Engineer: Which surface of the target does this binder cover? The target is an Fe-S oxidoreductase from Clostridium, possibly one domain of it, and the binder is a 64-residue minibinder.

Target: MKDILNFNDLIDALSECCLGEDVCKCCKNEKCLVGYCRKNLVTALKKDITIIDGAMKKIPLFDAKLFDEKSVIDAIGLTLCQCRNCSEYHNEDCIVNIFRSACEVILLGNPHEYEGSVLMYIKSIRKINDEIGCKIYDSYLKHKNSSDN

Starting binder: NLLTPQQLIYLAKQTDPELYALLRDIMTKPSPEKIIEILEEIRKNVKEFNSEKIKEIIKRKYGQ

Structure prediction before any mutation:
Amino acid sequence: MKDILNFNDLIDALSECCLGEDVCKCCKNEKCLVGYCRKNLVTALKKDITIIDGAMKKIPLFDAKLFDEKSVIDAIGLTLCQCRNCSEYHNEDCIVNIFRSACEVILLGNPHEYEGSVLMYIKSIRKINDEIGCKIYDSYLKHKNSSDN
Amino acid sequence: NLLTPQQLIYLAKQTDPELYALLRDIMTKPSPEKIIEILEEIRKNVKEFNSEKIKEIIKRKYGQ
């Protein structure tokens, strides 16, 4: 089965990361980590592109919002399943890399490089934080098993 | 090295549950302007992560 980026699945996953209107009194749109990813996914979908020049450098690292950690972990797991479409290019401004890096800022405080394969990525995250690395791997397996059905 | 809000949350979660709880409160309950004020005070006065200094600033500025 062909591996295709599903922008709507990624946008839906991001929607679950917000803690809701009670916590977010005013939506910051592209100024929050989740809103930035949503804007870039919408742009990528509208323009039928996968690379947005300069977008990695514009990740809003000083965003002070809180997000649902479980949903952010699940979002990374989903990107790892869809990363198979982008594995040959390794461009830092690929929409999948931007998405995953923003989620890493939420979970780990900093973006992290993706190198090699999903298993190498999980290994590198586990060296930083074993619990988070294991949870991401479980989410990846969940998404992978769902798509195989 | 850089004390961004997401780095503060991550480091607090790993090291000091009291600080983690305080940070979650100040990042959700006050007005957006107050949240920024507190976080900038931390950034200005704390160059390296230090739980006790950060808790002192939060309690003074937020009144917890």
């Amino acid at each position: 089965m062909k591996d295709i980026l599903n922008f709507n699945d990624l946008i839906d996953a991001l929607s679950e990361c917000c803690l809701g209107e009670d916590v977010c009194k005013c939506c910051k749109n592209e100024k929050c980590l989740v809103g930035y990813c949503r804007k870039n996914l919408v742009t990528a979908l509208k323009k039928d592109i996968t690379i947005i020049d300069g977008a990695m450098k514009k990740i809003p690292l000083f965003d002070a919002k809180l997000f649902d950690e479980k949903s952010v972990i699940d979002a990374i797991g989903l990107t790892l399943c869809q990363c198979r479409n982008c594995s040959e290019y390794h461009n830092e401004d690929c929409i999948v890399n931007i998405f995953r890096s923003a989620c890493e800022v939420i979970l780990l405080g900093n973006p992290h490089e993706y190198e090699g394969s999903v298993l190498m990525y999980i290994k590198s995250i586990r060296k930083i934080n074993d619990e988070i690395g294991c949870k991401i791997y479980d989410s990846y397996l969940k998404h992978k098993n769902s798509s195989d059905n | 090295n850089l004390l961004t809000p997401q780095q503060l949350i991550y480091l607090a979660k790993q090291t000091d549950p009291e600080l983690y709880a305080l940070l979650r409160d100040i990042m959700t309950k006050p007005s957006p302007e107050k949240i920024i004020e507190i976080l900038e005070e931390i950034r200005k006065n704390v160059k390296e992560f230090n739980s006790e200094k950060i808790k002192e600033i939060i309690k003074r500025k937020y009144g917890q």

Analyst: It covers the target loop from F62 to L66, along with E69, the stretch from V105 to N110, and N129. The binder's first helix makes most of the contacts. All structures and binding effects here are computed, not measured. Each variant is made from, and compared with, the working design, the best one so far.

Engineer: Binder P5 rests on target F62, D63 and A64, while I35 grazes that alanine. What do P5S and I35A do?

Analyst: The calculation strongly disfavors them. Serine hydrogen-bonds to the backbone of target F62 but loses D63. Proline's rigid ring may fit this loop better, though I35A could share the blame.

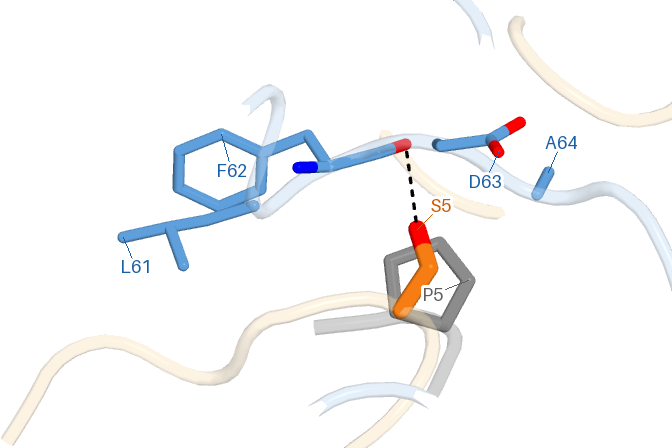
P5S beside target L61 to A64, with the old side chain gray, the new one orange and target residues blue. In every panel, a dashed line is a polar contact in that particular model; only those that persist from model to model count as bonds in the text.

Engineer: Binder Y10 touches target L108 and hydrogen-bonds to N129; P30 has no steady partner. How about Y10F with P30A?

Analyst: The predicted effect is neutral, so neither is kept. Phenylalanine lies against target L108, I128 and N129, perhaps offsetting the lost hydrogen bond and some packing lost elsewhere.

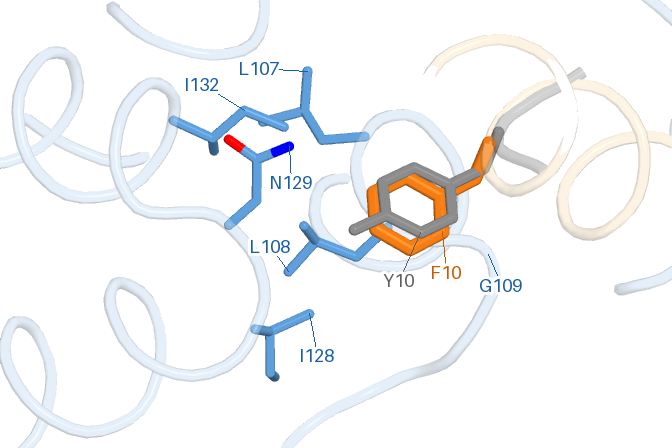
Y10F near target L108, I128 and N129.

Engineer: And L3I, K13R, I35A and R60K? Of these, only K13 has a firm contact, a salt bridge with target E69.

Analyst: That variant is inferior by the score. Arginine keeps the bridge but sits near target K135. Repulsion is possible, though no edit is isolated.

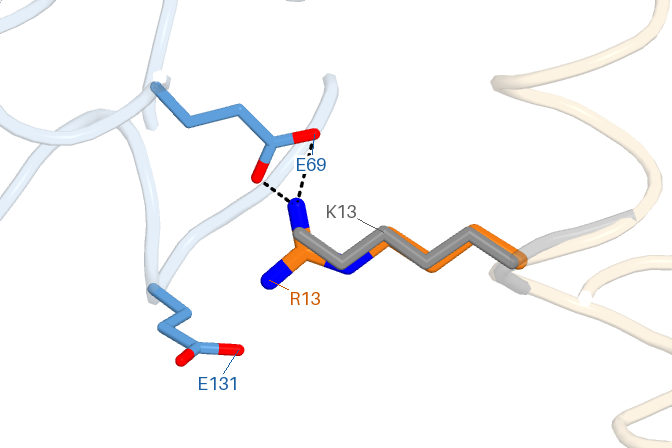
K13R with target E69 and E131.

Engineer: Binder Q6 packs against target L33 and V105 and hydrogen-bonds to the backbone of D63 and K65. What if Q6I accompanies Y10F?

Analyst: It is much less likely to bind, by the model, and no reliable pose emerges. Y10F was tolerated earlier, so suspicion falls on isoleucine, whose side chain cannot make those bonds.

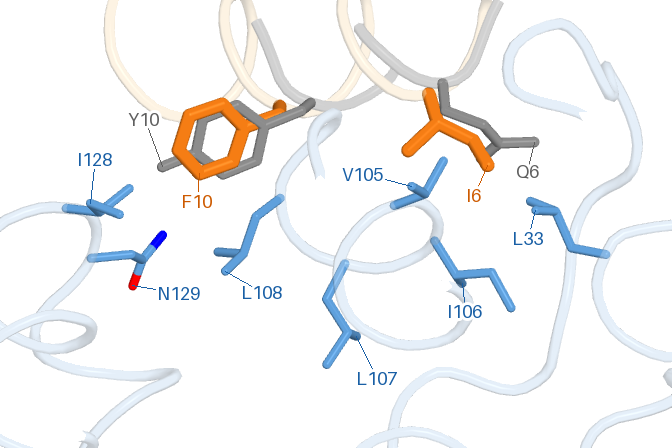
Q6I and Y10F near target L33, V105, L108 and N129.

Engineer: Binder I9 leans on target L66, and P30 is free of the target. What about I9D with P30W?

Analyst: The predicted effect is negative. Neither new residue holds a contact, and binder T28 leaves target V23 and L66. Charged aspartate is probably a poor partner for leucine.

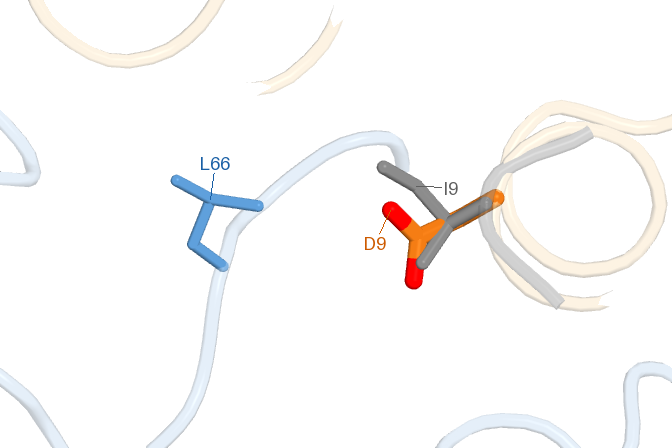
I9D beside target L66.

Engineer: K13A changes the partner of target E69, and L39N a third-helix residue that brushes target A64. The result?

Analyst: Far inferior by the score, with no dependable placement. Losing the salt bridge may matter, or a polar residue at 39 may unsettle the binder's fold.

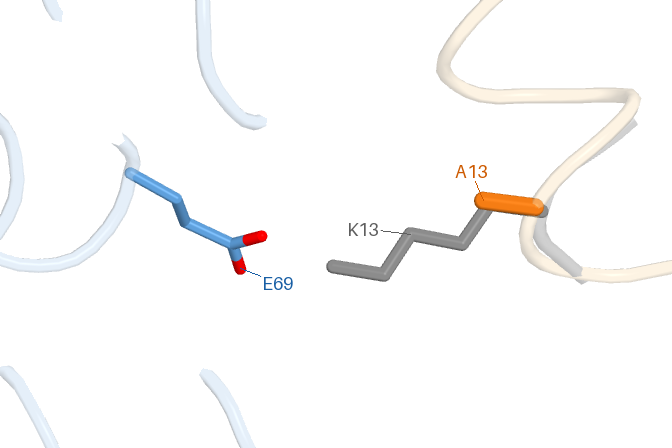
K13A, laid onto the earlier design's pose, with target E69.

Engineer: What about P5I, Q6R, Y10L and L39D, which alter the contacts with the target's F62 loop, V105 and L108?

Analyst: The predicted effect is strongly negative, and the pose is uncertain. Disturbing several interface residues at once plausibly explains it, but their shares cannot be separated.

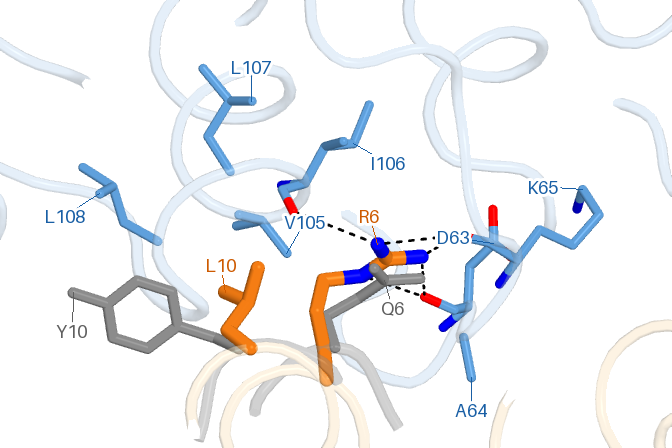
Q6R and Y10L near target D63 to K65 and V105 to L108.

Engineer: Binder P5 and R43 both touch target F62. How do P5A and R43A fare?

Analyst: They are heavily disfavored by the calculation, which cannot place the binder confidently. Two alanines may leave too little surface against that aromatic ring.

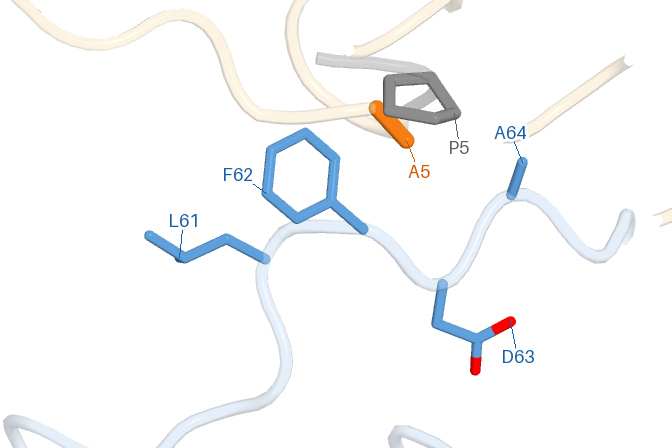
P5A beside target L61 to A64.

Engineer: Suppose Y10F, at target L108 and N129, comes with E52S, at a position with no steady contact?

Analyst: That is favored by the calculation and becomes the working design. Binder F10 again adds target I128, and binder T4 reaches target L61. The hydrophobic patch may suit phenylalanine, but the earlier Y10F pairing was neutral, so the companion edits seem to matter.

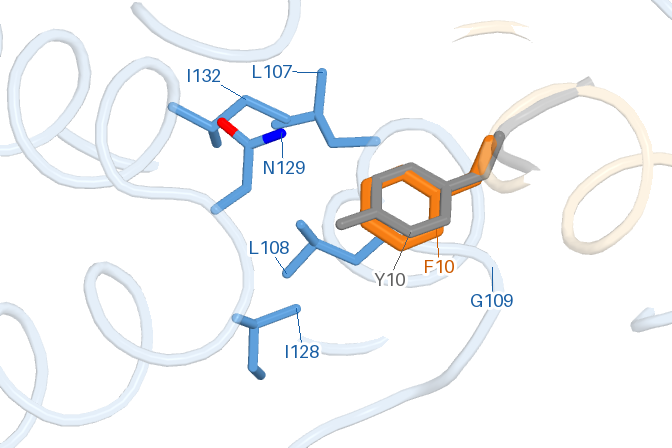
Y10F among target L108, I128, N129 and I132.

Engineer: Binder Q6 still bonds to the target loop's backbone, and L39 skims target A64. What of Q6V with L39Q?

Analyst: Binding is far less likely, by the model, with no trustworthy pose. Like isoleucine, valine lacks glutamine's amide, a likely cause, although L39Q may contribute.

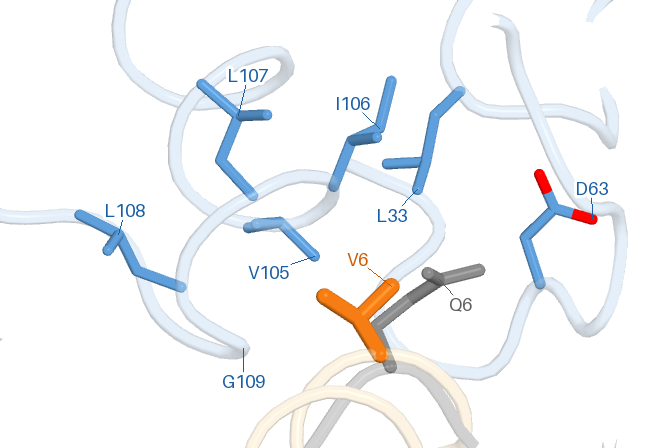
Q6V, laid onto the earlier design's pose, near target L33, D63 and V105.

Engineer: And I9L with I36A? I9 contacts target L66, while I36 has no lasting target contact.

Analyst: The variant is superior by the score, and both edits carry forward. Leucine keeps target L66, and binder K29 gains a backbone hydrogen bond to target K25. Leucine may sit better in the helix, though I36A could also help.

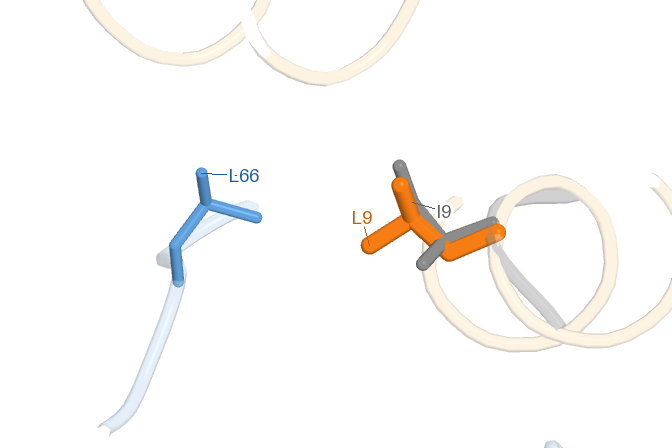
I9L beside target L66.

Engineer: Binder T4, L9, Q14 and K29 meet target F62, L66, N129 and K25, respectively. What do T4K, L9Y, Q14E and K29T do?

Analyst: Their predicted effect is large and negative. Tyrosine adds a bond to the backbone of target A64, lysine touches target L61, and glutamate keeps target N129. However, the K25 bond goes, and binder T28 loses target L66, perhaps crowded by tyrosine.

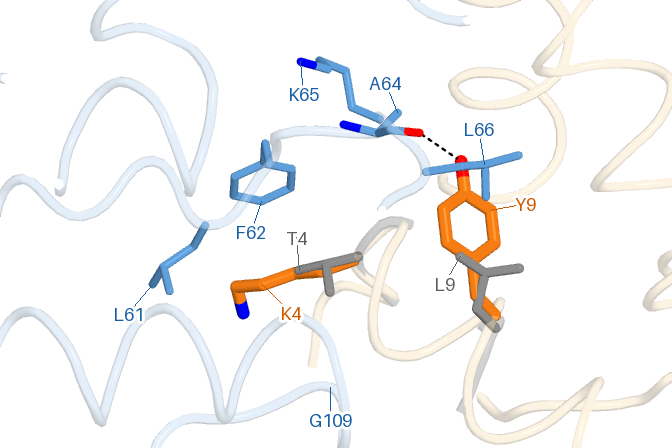
T4K and L9Y near target L61, F62, A64 and L66.

Engineer: Binder Q7 lies on target G109 and hydrogen-bonds to N110. How about Q7R, with L39E at the fringe near target A64?

Analyst: The calculation disfavors it. Arginine trades target N110 for the backbone of L108, and binder L9 loses target L66. The new bond may not replace the old one.

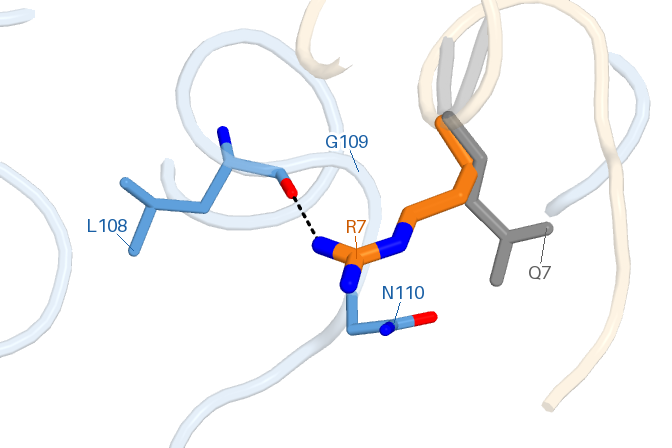
Q7R with target L108, G109 and N110.

Engineer: Binder L2 touches target F62, and P30 now grazes target K25. What about L2I and P30S?

Analyst: They are about level by the score, so the working design stays. Isoleucine still meets target F62, suggesting some freedom of shape there.

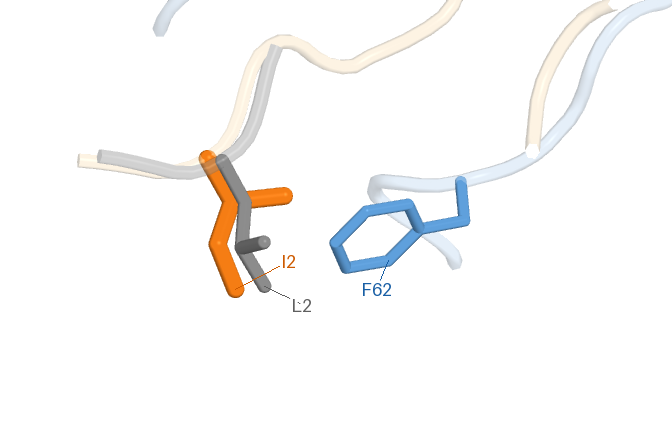
L2I beside target F62.

Engineer: What if Q7, the partner of target N110, takes Q7N, again with L39E?

Analyst: It is less likely to bind, by the model. Asparagine keeps target G109 but may be too short for N110. Both Q7 variants include L39E, which could equally be responsible.

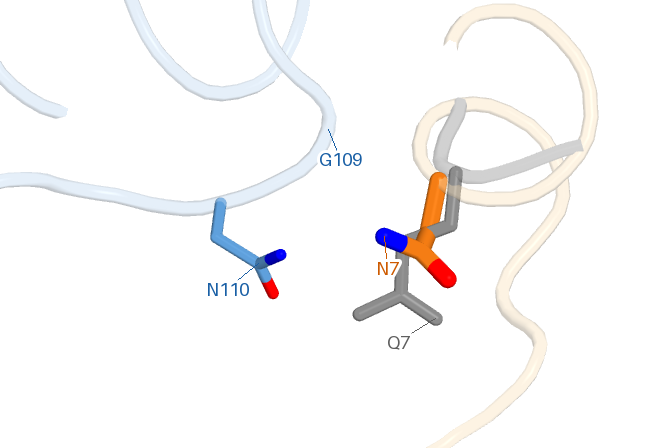
Q7N with target G109 and N110.

Engineer: Consider L2Y, T4M, F10S and R24A. The first two positions touch target F62, the third the target's L108 patch, and the fourth target L66.

Analyst: That is greatly inferior by the score. Serine bonds to the backbone of target L108 but loses I128 and N129. Methionine keeps target F62, tyrosine leaves it, and alanine hardly reaches target L66. Lost packing is the likely cost.

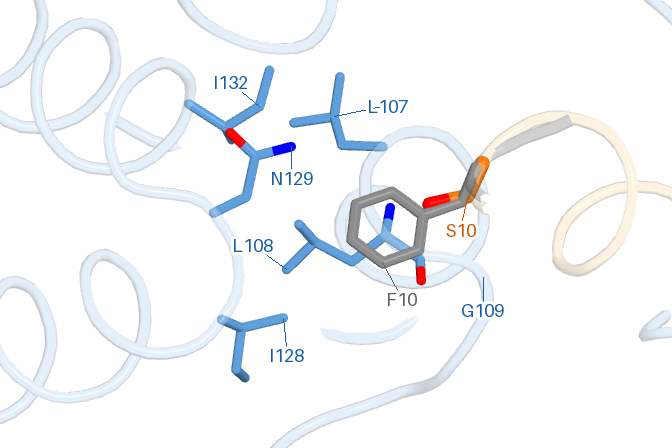
F10S near target L108, I128 and N129.

Engineer: Binder P30 and L39 only brush target K25 and A64. What happens with P30D and L39Q?

Analyst: The predicted effect is negative. Both light contacts vanish, as do those of binder T28 with target L66 and binder K29 with target K25. The binder's own loop or helix packing may have shifted.

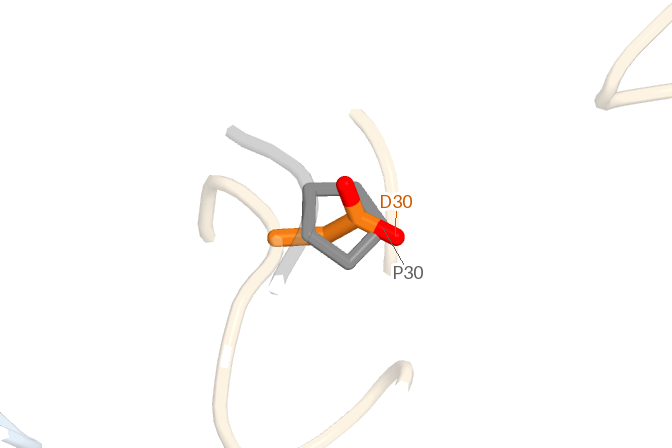
P30D, with no target residue close enough to draw.

Engineer: How about L2P, L11K, K13R and I35K? L2 touches target F62 and K13 pairs with target E69; L11 and I35 have no steady contacts.

Analyst: The calculation favors this variant, making it the working design. Arginine bridges target E69 and E131 and touches I132, despite nearby K135. Binder K35 and Q14 bond to the backbones of target A64 and I128, respectively, and proline keeps target F62. These additions probably help, but K13R also appeared in a disfavored variant, so it cannot take sole credit.

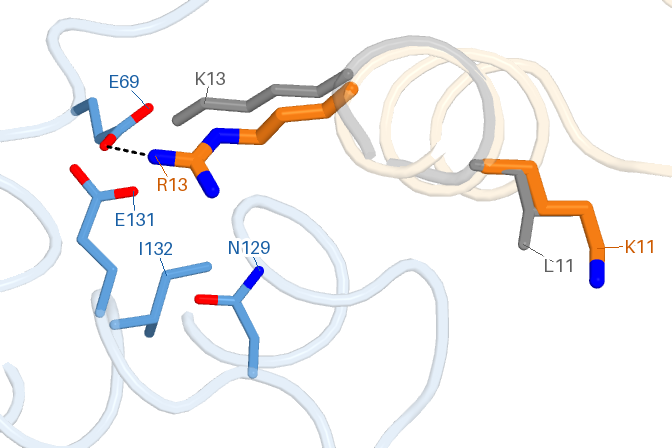
K13R and L11K near target E69, N129, E131 and I132.

Engineer: And P5I, Q14E, P30L and L39V? P5 sits on the target's F62 loop, Q14 bonds to target I128 and N129, and the others touch little.

Analyst: The variant is inferior by the score. Isoleucine retains only target A64, glutamate loses the bond to target I128, and binder L9 and K35 lose their contacts. The binder may sit less snugly on the loop.

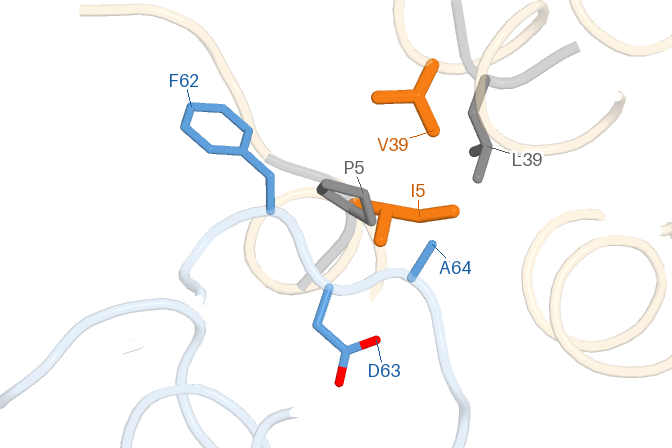
P5I and L39V near target F62, D63 and A64.

Engineer: Which design is best overall?

Analyst: The one carrying L2P, I9L, Y10F, L11K, K13R, I35K, I36A and E52S. By the model, it is far more likely to bind than the start, and its predicted interface is confident.

Final binder: NPLTPQQLLFKARQTDPELYALLRDIMTKPSPEKKAEILEEIRKNVKEFNSSKIKEIIKRKYGQ

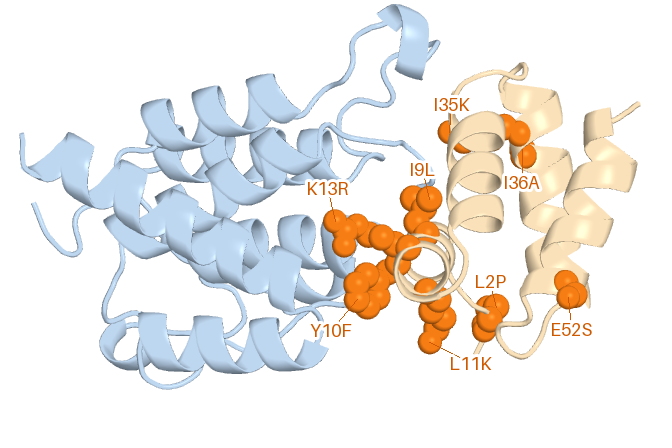
The whole final complex, with the target pale blue, the binder pale orange and side chains that differ from the start as orange spheres.

Engineer: What does this target want from a binder?

Analyst: Since edits came in groups, the lessons are inferences. The predictions favor a first helix with rigid P5 against the target's F62 loop, an amide at Q6 for that loop's backbone, and glutamines at 7 and 14 for target N110 and N129. They favor hydrophobic L9 on target L66, an aromatic ring at 10 by target L108 and I128, and a long cation at 13 for target E69 and E131, supported by binder K35 at target A64.

They argue against replacing binder P5 or Q6, putting aspartate or tyrosine at 9, or shrinking 10 to serine. Binder L39 is also best left alone: it scarcely meets the target, yet every variant that changes it is disfavored.